User: A tryptophan on a loop marks this site on ENU31_01860, a Thermoproteota protein. How does my minibinder sit against it?

Target: MRSLESNPIEPSELTYNDGLFLVKLARQAIEKYVAEGVKIEPPKDTPEKLTKPGMAFVTIERYGEIKELRGCIGFLQPITPLVKTVINAAIAAATEDPRFPPLSKDELDNIVIEVSILSMPRQIKSINDIVVGKHGLIVSRGWYNGTLLPQVPIEYCWDRETFLAECCLKAGLDPDCWLDPRTRIYVYEAVIFYEEDPRSTIKMRNLLDEYKMKCAWLLEPST

Starting binder: SETWLEEIKQDFAEGFKKEMAALLAALETASGEEAERILKIIRRLLKAQENFNKGGYVSDDGR

The two are predicted to dock like this:
Amino acid sequence: MRSLESNPIEPSELTYNDGLFLVKLARQAIEKYVAEGVKIEPPKDTPEKLTKPGMAFVTIERYGEIKELRGCIGFLQPITPLVKTVINAAIAAATEDPRFPPLSKDELDNIVIEVSILSMPRQIKSINDIVVGKHGLIVSRGWYNGTLLPQVPIEYCWDRETFLAECCLKAGLDPDCWLDPRTRIYVYEAVIFYEEDPRSTIKMRNLLDEYKMKCAWLLEPST
Amino acid sequence: SETWLEEIKQDFAEGFKKEMAALLAALETASGEEAERILKIIRRLLKAQENFNKGGYVSDDGR
């Protein structure tokens, strides 16, 4: 098996059909594990590119008039085939997110699933390199580590400075942590596929368009 | 590539060792709310190590 010898998959390599495969895989992994305690293996017909190392988050939200977070876990080290990363993240989001009780079988019909596949992070040289609607963040200083996915600042209509401050807080650091030269800040991008409704149409997000539409007031000049 | 991950791994190991030693020393003389605060930080540090050893996953929705 040569999948672990190849370069990690980049979001630009993924098509809509790859996203369809991964979201359905994440749902299958959750349902099988929650209902039967069985961890699935990747299907034999898995496209070879999806066996390349990859980083992903699986987000579970309660379906309804207002989407509510139900679990979100991911893996940021590109050492496992992407399909296995998605299976592991899906099960962990359902059953190992400490903010929530393990997902119950009764909840399966009322959740929607989102899979975010990440690019390799790169260290930034200036906070001005951060683009809300494009970038996720990693803040790191020693054991203090935190990340926020690129869709997060859009939900709250955060500007760049707030997004960075919140990621510092996520890491357990002061909100101005980037002023300390020991702090490393990385950016990454994601392609995001999600269920519009439970077990239904899978779509791809356009984060910049969402940011412009949802947070229009923030994007106008302040003076 | 692997350079960003190697940097984070080394920084984590050094930071963990230094911080845990300081917290354990402080705990020896702490009581009441101070001790509870220190223990909360220690639990967070141990959880961070566990997560890092599992491949560095992060428990959040990004929300």

Advisor: Every structure and binding outcome here is computed, not measured. The binder's Phe12 and Glu19 in helix 1, and Arg44, Leu45 and Ala48 in helix 2, surround that tryptophan, Trp143. A short strand and a charged tail follow the helices. Each design is built on and compared with the best so far, the reference.

User: Are tryptophan in place of Tyr57 and threonine in place of Asp60 harmful or helpful?

Advisor: Roughly neutral, by prediction, so neither is kept. Strand residue 57 goes from glancing contact to a backbone hydrogen bond with target Gly74 and packing against Leu76, Ile138 and Asn145. The tail loses its salt bridge to target Lys170, perhaps offsetting that.

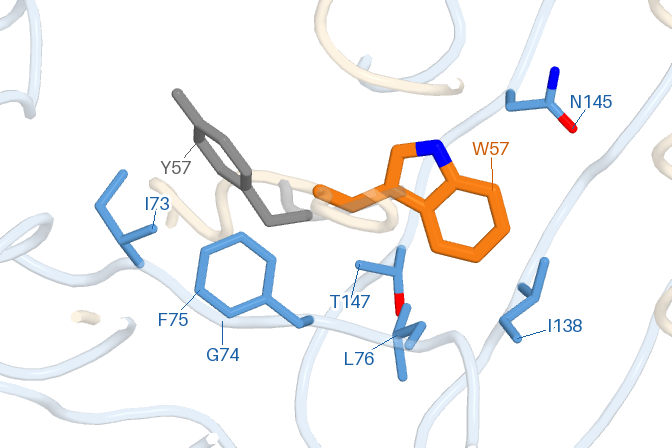
Tryptophan (orange) in place of Tyr57 (gray), near target Gly74, Leu76 and Asn145 (blue). These views use one predicted model apiece and draw its polar contacts as dashes; the text follows the consensus of the predictions, so the two can differ.

User: Is the binder stronger or weaker with leucine in place of both Glu19 and Arg63, and tyrosine in place of Asp60?

Advisor: Far weaker, as modelled. The old residues touch target Trp143 and form salt bridges with target Glu61 and Lys170. The variant has no reliable placement, so its contacts are unknown.

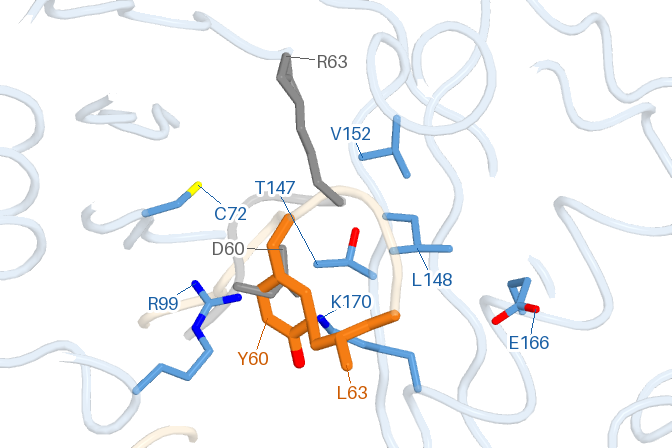
Leucine in place of Arg63 and tyrosine in place of Asp60, overlaid on the reference pose near target Val152 and Lys170.

User: With valine in place of Phe12, serine in place of Asp60 and leucine in place of Arg63, is binding kept, gained or lost?

Advisor: A large loss is expected, with no dependable bound structure. The ring against target Trp143 and two tail salt bridges go together, so their effects can't be separated.

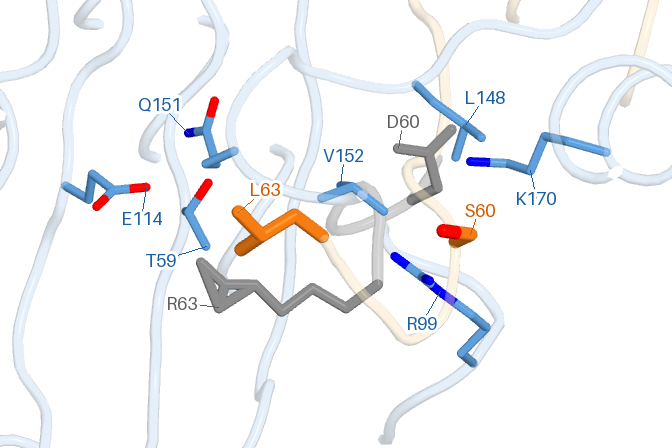
Leucine in place of Arg63 and serine in place of Asp60, near target Arg99 and Lys170.

User: Do serine in place of Phe12 and leucine in place of Gly55 sacrifice strength?

Advisor: Yes, much predicted strength, and the placement becomes uncertain. Serine may cover target Trp143 poorly, or leucine may strain the loop where Gly55 hydrogen-bonds to target Gln77's backbone.

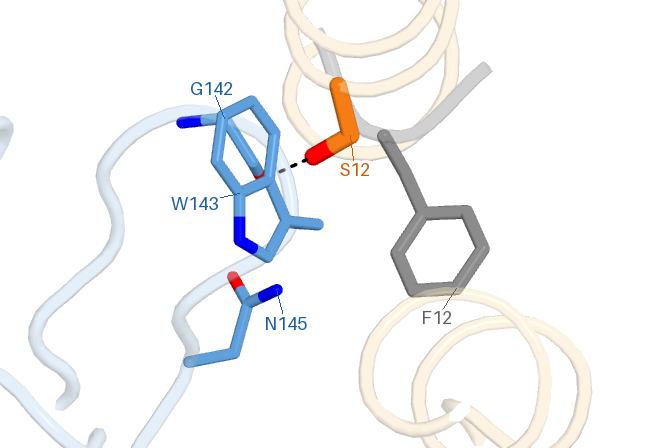
Serine in place of Phe12, near target Trp143.

User: What happens with tyrosine in place of Gly15, glycine in place of Asp60 and asparagine in place of Arg63?

Advisor: Predicted binding drops sharply, and no convincing complex emerges. Gly15 in helix 1 grazes target Gly142 and Trp143, where tyrosine may not fit, but two salt-bridging tail residues also go.

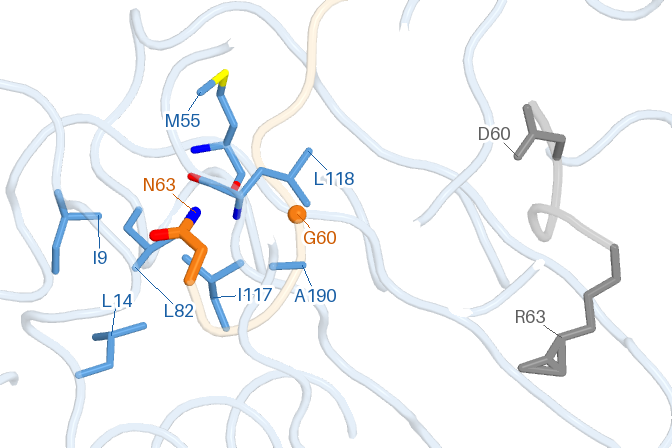
Asparagine in place of Arg63 and glycine in place of Asp60, overlaid on the reference pose, with target Met55 and Leu118.

User: Does phenylalanine in place of Arg44 bring stronger binding?

Advisor: No, modelled binding weakens greatly, leaving the pose unresolved. Arginine lies against target Trp143 and hydrogen-bonds to Ala171's backbone. A rigid ring lacks that reach and polar tip, a plausible cause.

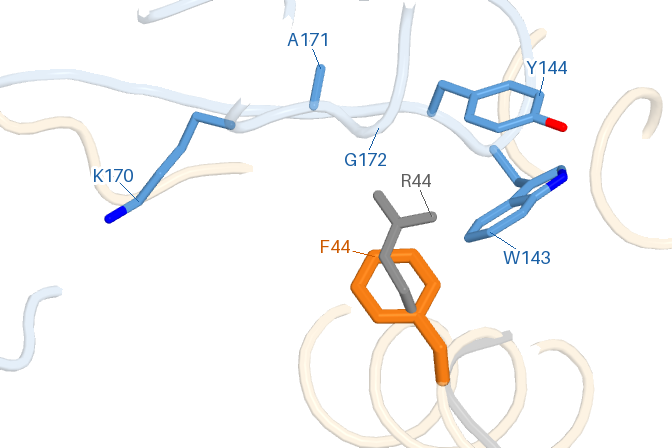
Phenylalanine in place of Arg44, overlaid on the reference pose near target Trp143 and Ala171.

User: Is it harmful or helpful to put threonine in place of both Ser1 and Asp61, and tyrosine in place of Val58?

Advisor: Neither, the predictions suggest. Residue 1 loses a faint contact with target Met120, and residue 58 still only skims Gly74. Residue 61 gives up packing with target Cys72 and a salt bridge to Arg99, which therefore look dispensable here. The reference stands.

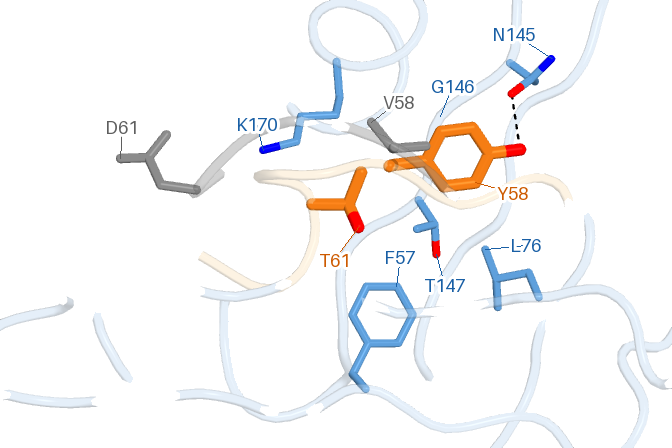
Threonine in place of Asp61 and tyrosine in place of Val58, with the old binder overlaid on the new pose, near target Phe57 and Asn145.

User: Is the design with aspartate in place of Glu7 stronger or weaker?

Advisor: About on par in predicted strength, and not kept. The shorter acid in helix 1 retains the salt bridge to target Arg184 and loses a hydrogen bond to Tyr186, apparently at little cost.

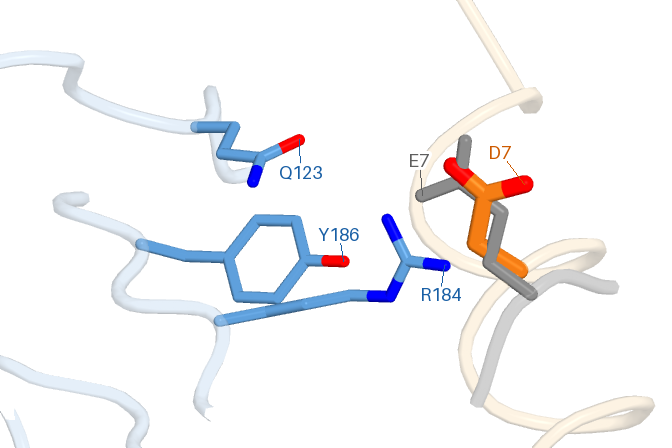
Aspartate in place of Glu7, near target Arg184 and Tyr186.

User: Should phenylalanine in place of Leu45 keep, gain or lose binding?

Advisor: It is expected to lose a great deal, with no trustworthy pose. Leucine rests against target Trp143, and a broader, stiffer side chain may overcrowd that cluster.

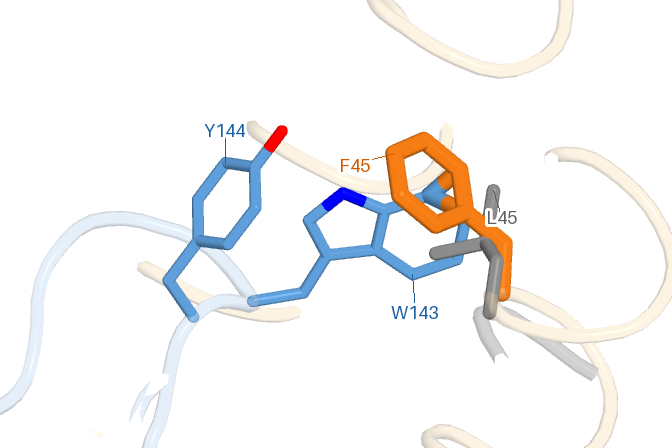
Phenylalanine in place of Leu45, near target Trp143 and Tyr144.

User: Does methionine in place of Phe52 sacrifice strength?

Advisor: No, predicted strength improves, and this becomes the reference. Local contacts don't explain it: this helix 2 residue trades a backbone hydrogen bond to target Gln77 for light contact with Gln77 and Asn145. Elsewhere, binder Glu2 meets target Pro78 and binder Trp4 meets target Met55, so the binder may settle differently.

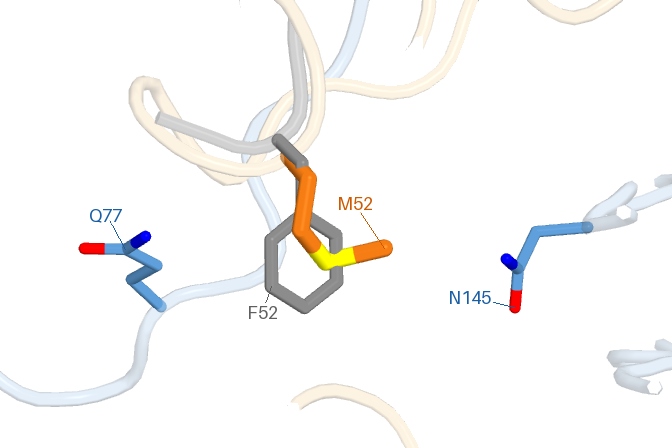
Methionine in place of Phe52, near target Gln77 and Asn145.

User: What happens if I put tryptophan in place of Glu7 and glutamate in place of Asp11?

Advisor: Computed binding decreases steeply. Trp7 still touches target Arg184 and Glu11 lies against target Gly142, but both salt bridges to Arg184 vanish. Leaving that charge unpaired may be the cost, as may tryptophan's bulk.

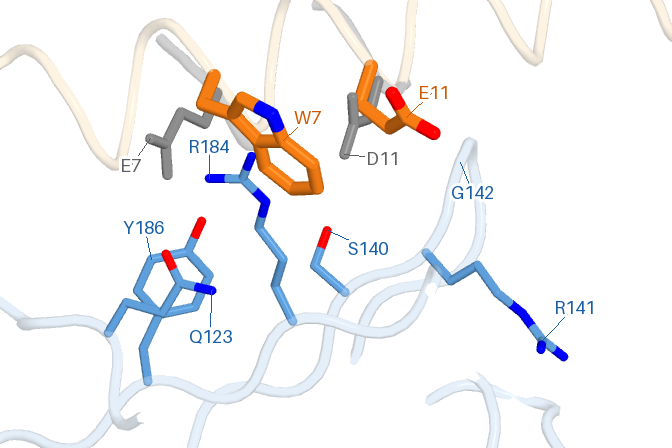
Tryptophan in place of Glu7 and glutamate in place of Asp11, near target Gly142 and Arg184.

User: Does leucine in place of Gly15 strengthen binding?

Advisor: No, predicted binding is far weaker, without a settled pose. This lone substitution suggests the helix passes too close to target Gly142 and Trp143 for a large side chain.

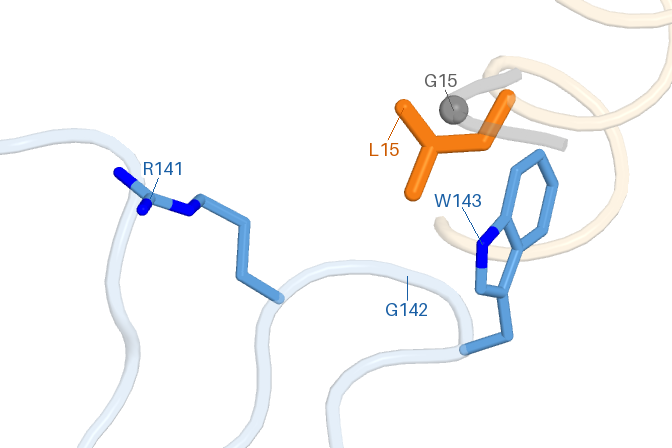
Leucine in place of Gly15, near target Gly142 and Trp143.

User: Do aspartate in place of Phe12 and proline in place of Asp60 harm or help?

Advisor: They are predicted to harm severely, and the binder can't be placed reliably. Asp60 only brushes the target in this reference, so swapping the ring beside target Trp143 for a charge is the likelier cause, though proline could distort the tail.

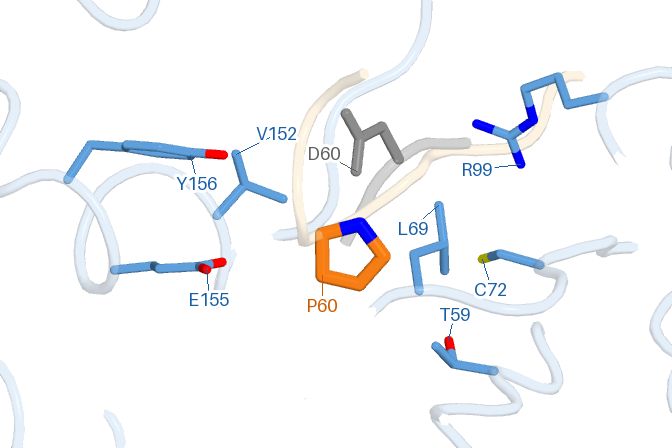
Proline in place of Asp60, near target Cys72 and Arg99.

User: Is binding stronger or weaker with valine in place of Ile8 and leucine in place of Asp60?

Advisor: Weaker, as computed. In helix 1, valine keeps isoleucine's contact with target Tyr186 but not Ser140, and binder Trp4 leaves target Met55. Leu60 gains packing against target Arg99 and Lys170, though it can't pair with their charges.

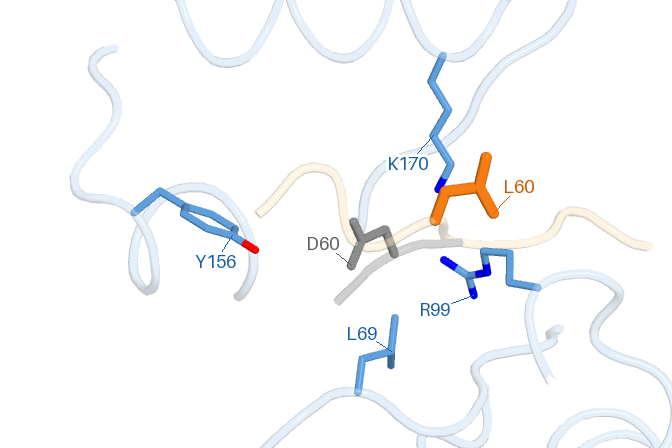
Leucine in place of Asp60, near target Arg99 and Lys170.

User: Would threonine in place of Glu7 and methionine in place of Leu45 keep, gain or lose binding?

Advisor: A gain is expected, and both enter the reference. Thr7 touches target Arg184 without the old salt bridge or the bond to Tyr186. Met45 stays against target Trp143, to which binder Glu19 gains a hydrogen bond. Flexible methionine may fit that cluster better, but neither substitution is tested alone.

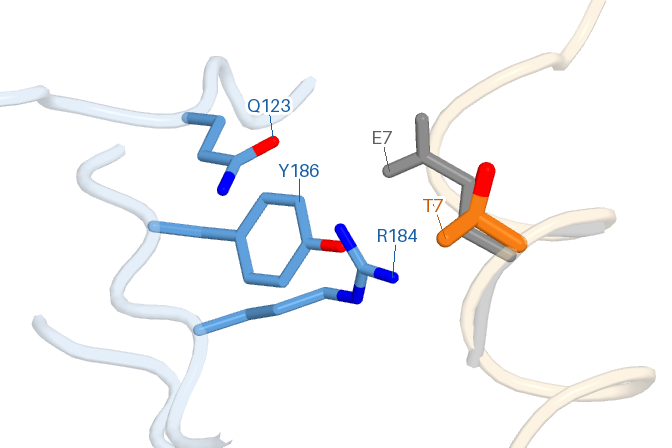
Threonine in place of Glu7, near target Arg184 and Tyr186.

User: Is strength sacrificed with arginine in place of both Gln10 and Lys54, and lysine in place of Gly62?

Advisor: No, modelled strength improves, and all three carry forward. The old residues make little or no contact. Now Arg54 in helix 2 pairs with target Glu96, while Lys62 in the tail pairs with target Glu166 and bonds through its backbone to Tyr156. These gains may outweigh Arg10's nearness to the target's like-charged Arg184 and binder Asp61's lost bridge to Arg99.

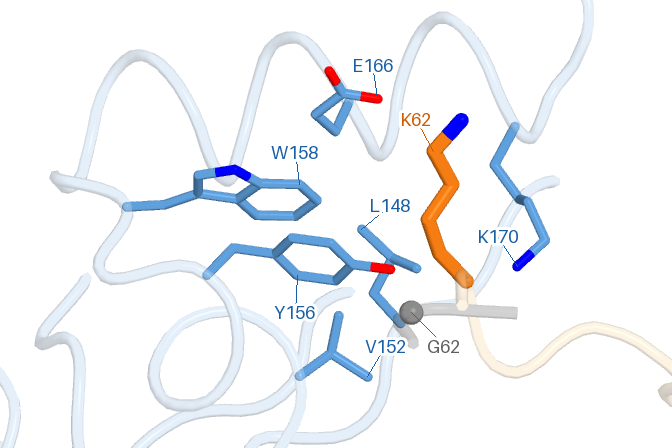
Lysine in place of Gly62, near target Tyr156 and Glu166.

User: What happens with leucine in place of Phe12 and serine in place of both Asp60 and Asp61?

Advisor: Predicted binding falls a long way. Leu12 still touches target Trp143, but binder Glu19 and Ala48 lose their packing there, suggesting a looser cluster. Ser60 trades the bridge to target Lys170 for backbone bonds to Cys72 and Arg99, and residue 61 remains peripheral.

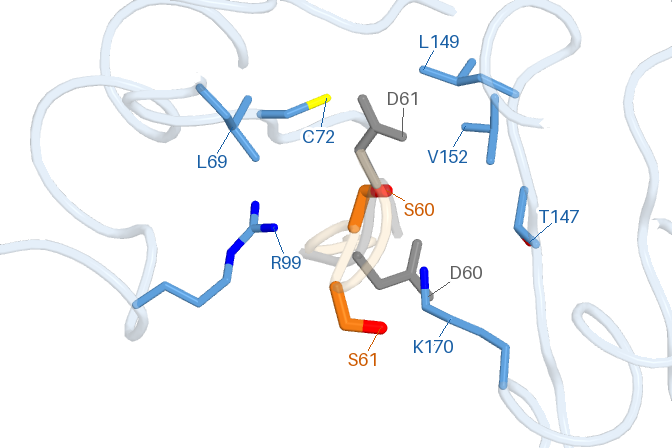
Serine in place of Asp60 and Asp61, near target Cys72, Arg99 and Lys170.

User: Do arginine in place of Glu19 and alanine in place of Ser59 bring stronger binding?

Advisor: No, computed binding weakens greatly. Arg19 touches target Trp143 but loses glutamate's hydrogen bonds to it and Tyr144. That may outweigh the strand's gains, where Ala59 turns light contacts into backbone bonds with target Cys72 and Arg99.

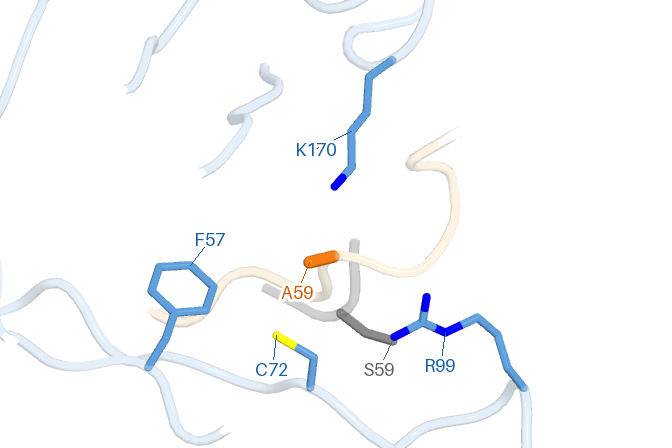
Alanine in place of Ser59, with the old binder overlaid on the new pose, near target Cys72 and Arg99.

User: Which design comes out best?

Advisor: The one carrying Thr7, Arg10, Met45, Met52, Arg54 and Lys62. It is predicted to bind far better than the start, with a confidently modelled interface.

Its sequence: SETWLETIKRDFAEGFKKEMAALLAALETASGEEAERILKIIRRMLKAQENMNRGGYVSDDKR

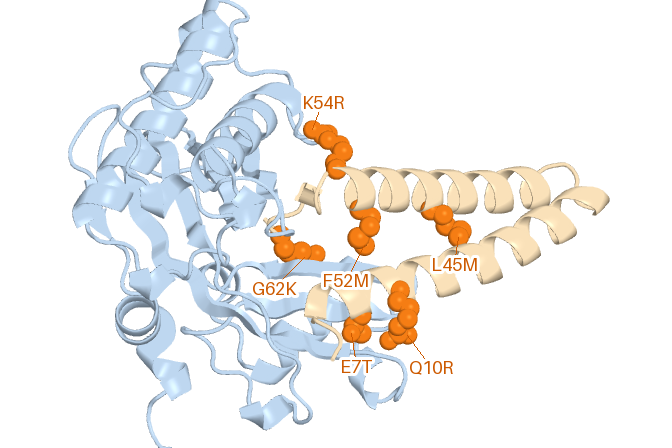
The final complex, with the target pale blue, the binder pale orange and substituted side chains as orange spheres.

User: What does this target want from a binder?

Advisor: The predictions favor a snug enclosure of target Trp143: aromatic Phe12, hydrogen-bonding Glu19, long, polar Arg44 and flexible Met45, supported by Phe16 and Ala48, with glycine leaving room at 15. Hydrophobic Trp4 and Ile8 cover target Tyr186, and Asp11 pairs with target Arg184, while position 7 needs no acid. Methionine is preferred to phenylalanine at 52, and binder Gly55, Gly56 and Val58 bond backbone to backbone along target residues 74 to 77. Positive side chains at binder positions 54, 62 and 63 meet the target's glutamates.

The predictions disfavor bulk at binder position 15 and phenylalanine at 44 or 45. Every design replacing Asp11, Phe12, Glu19 or Arg63 also fares far worse, so these are best kept, although none is changed alone.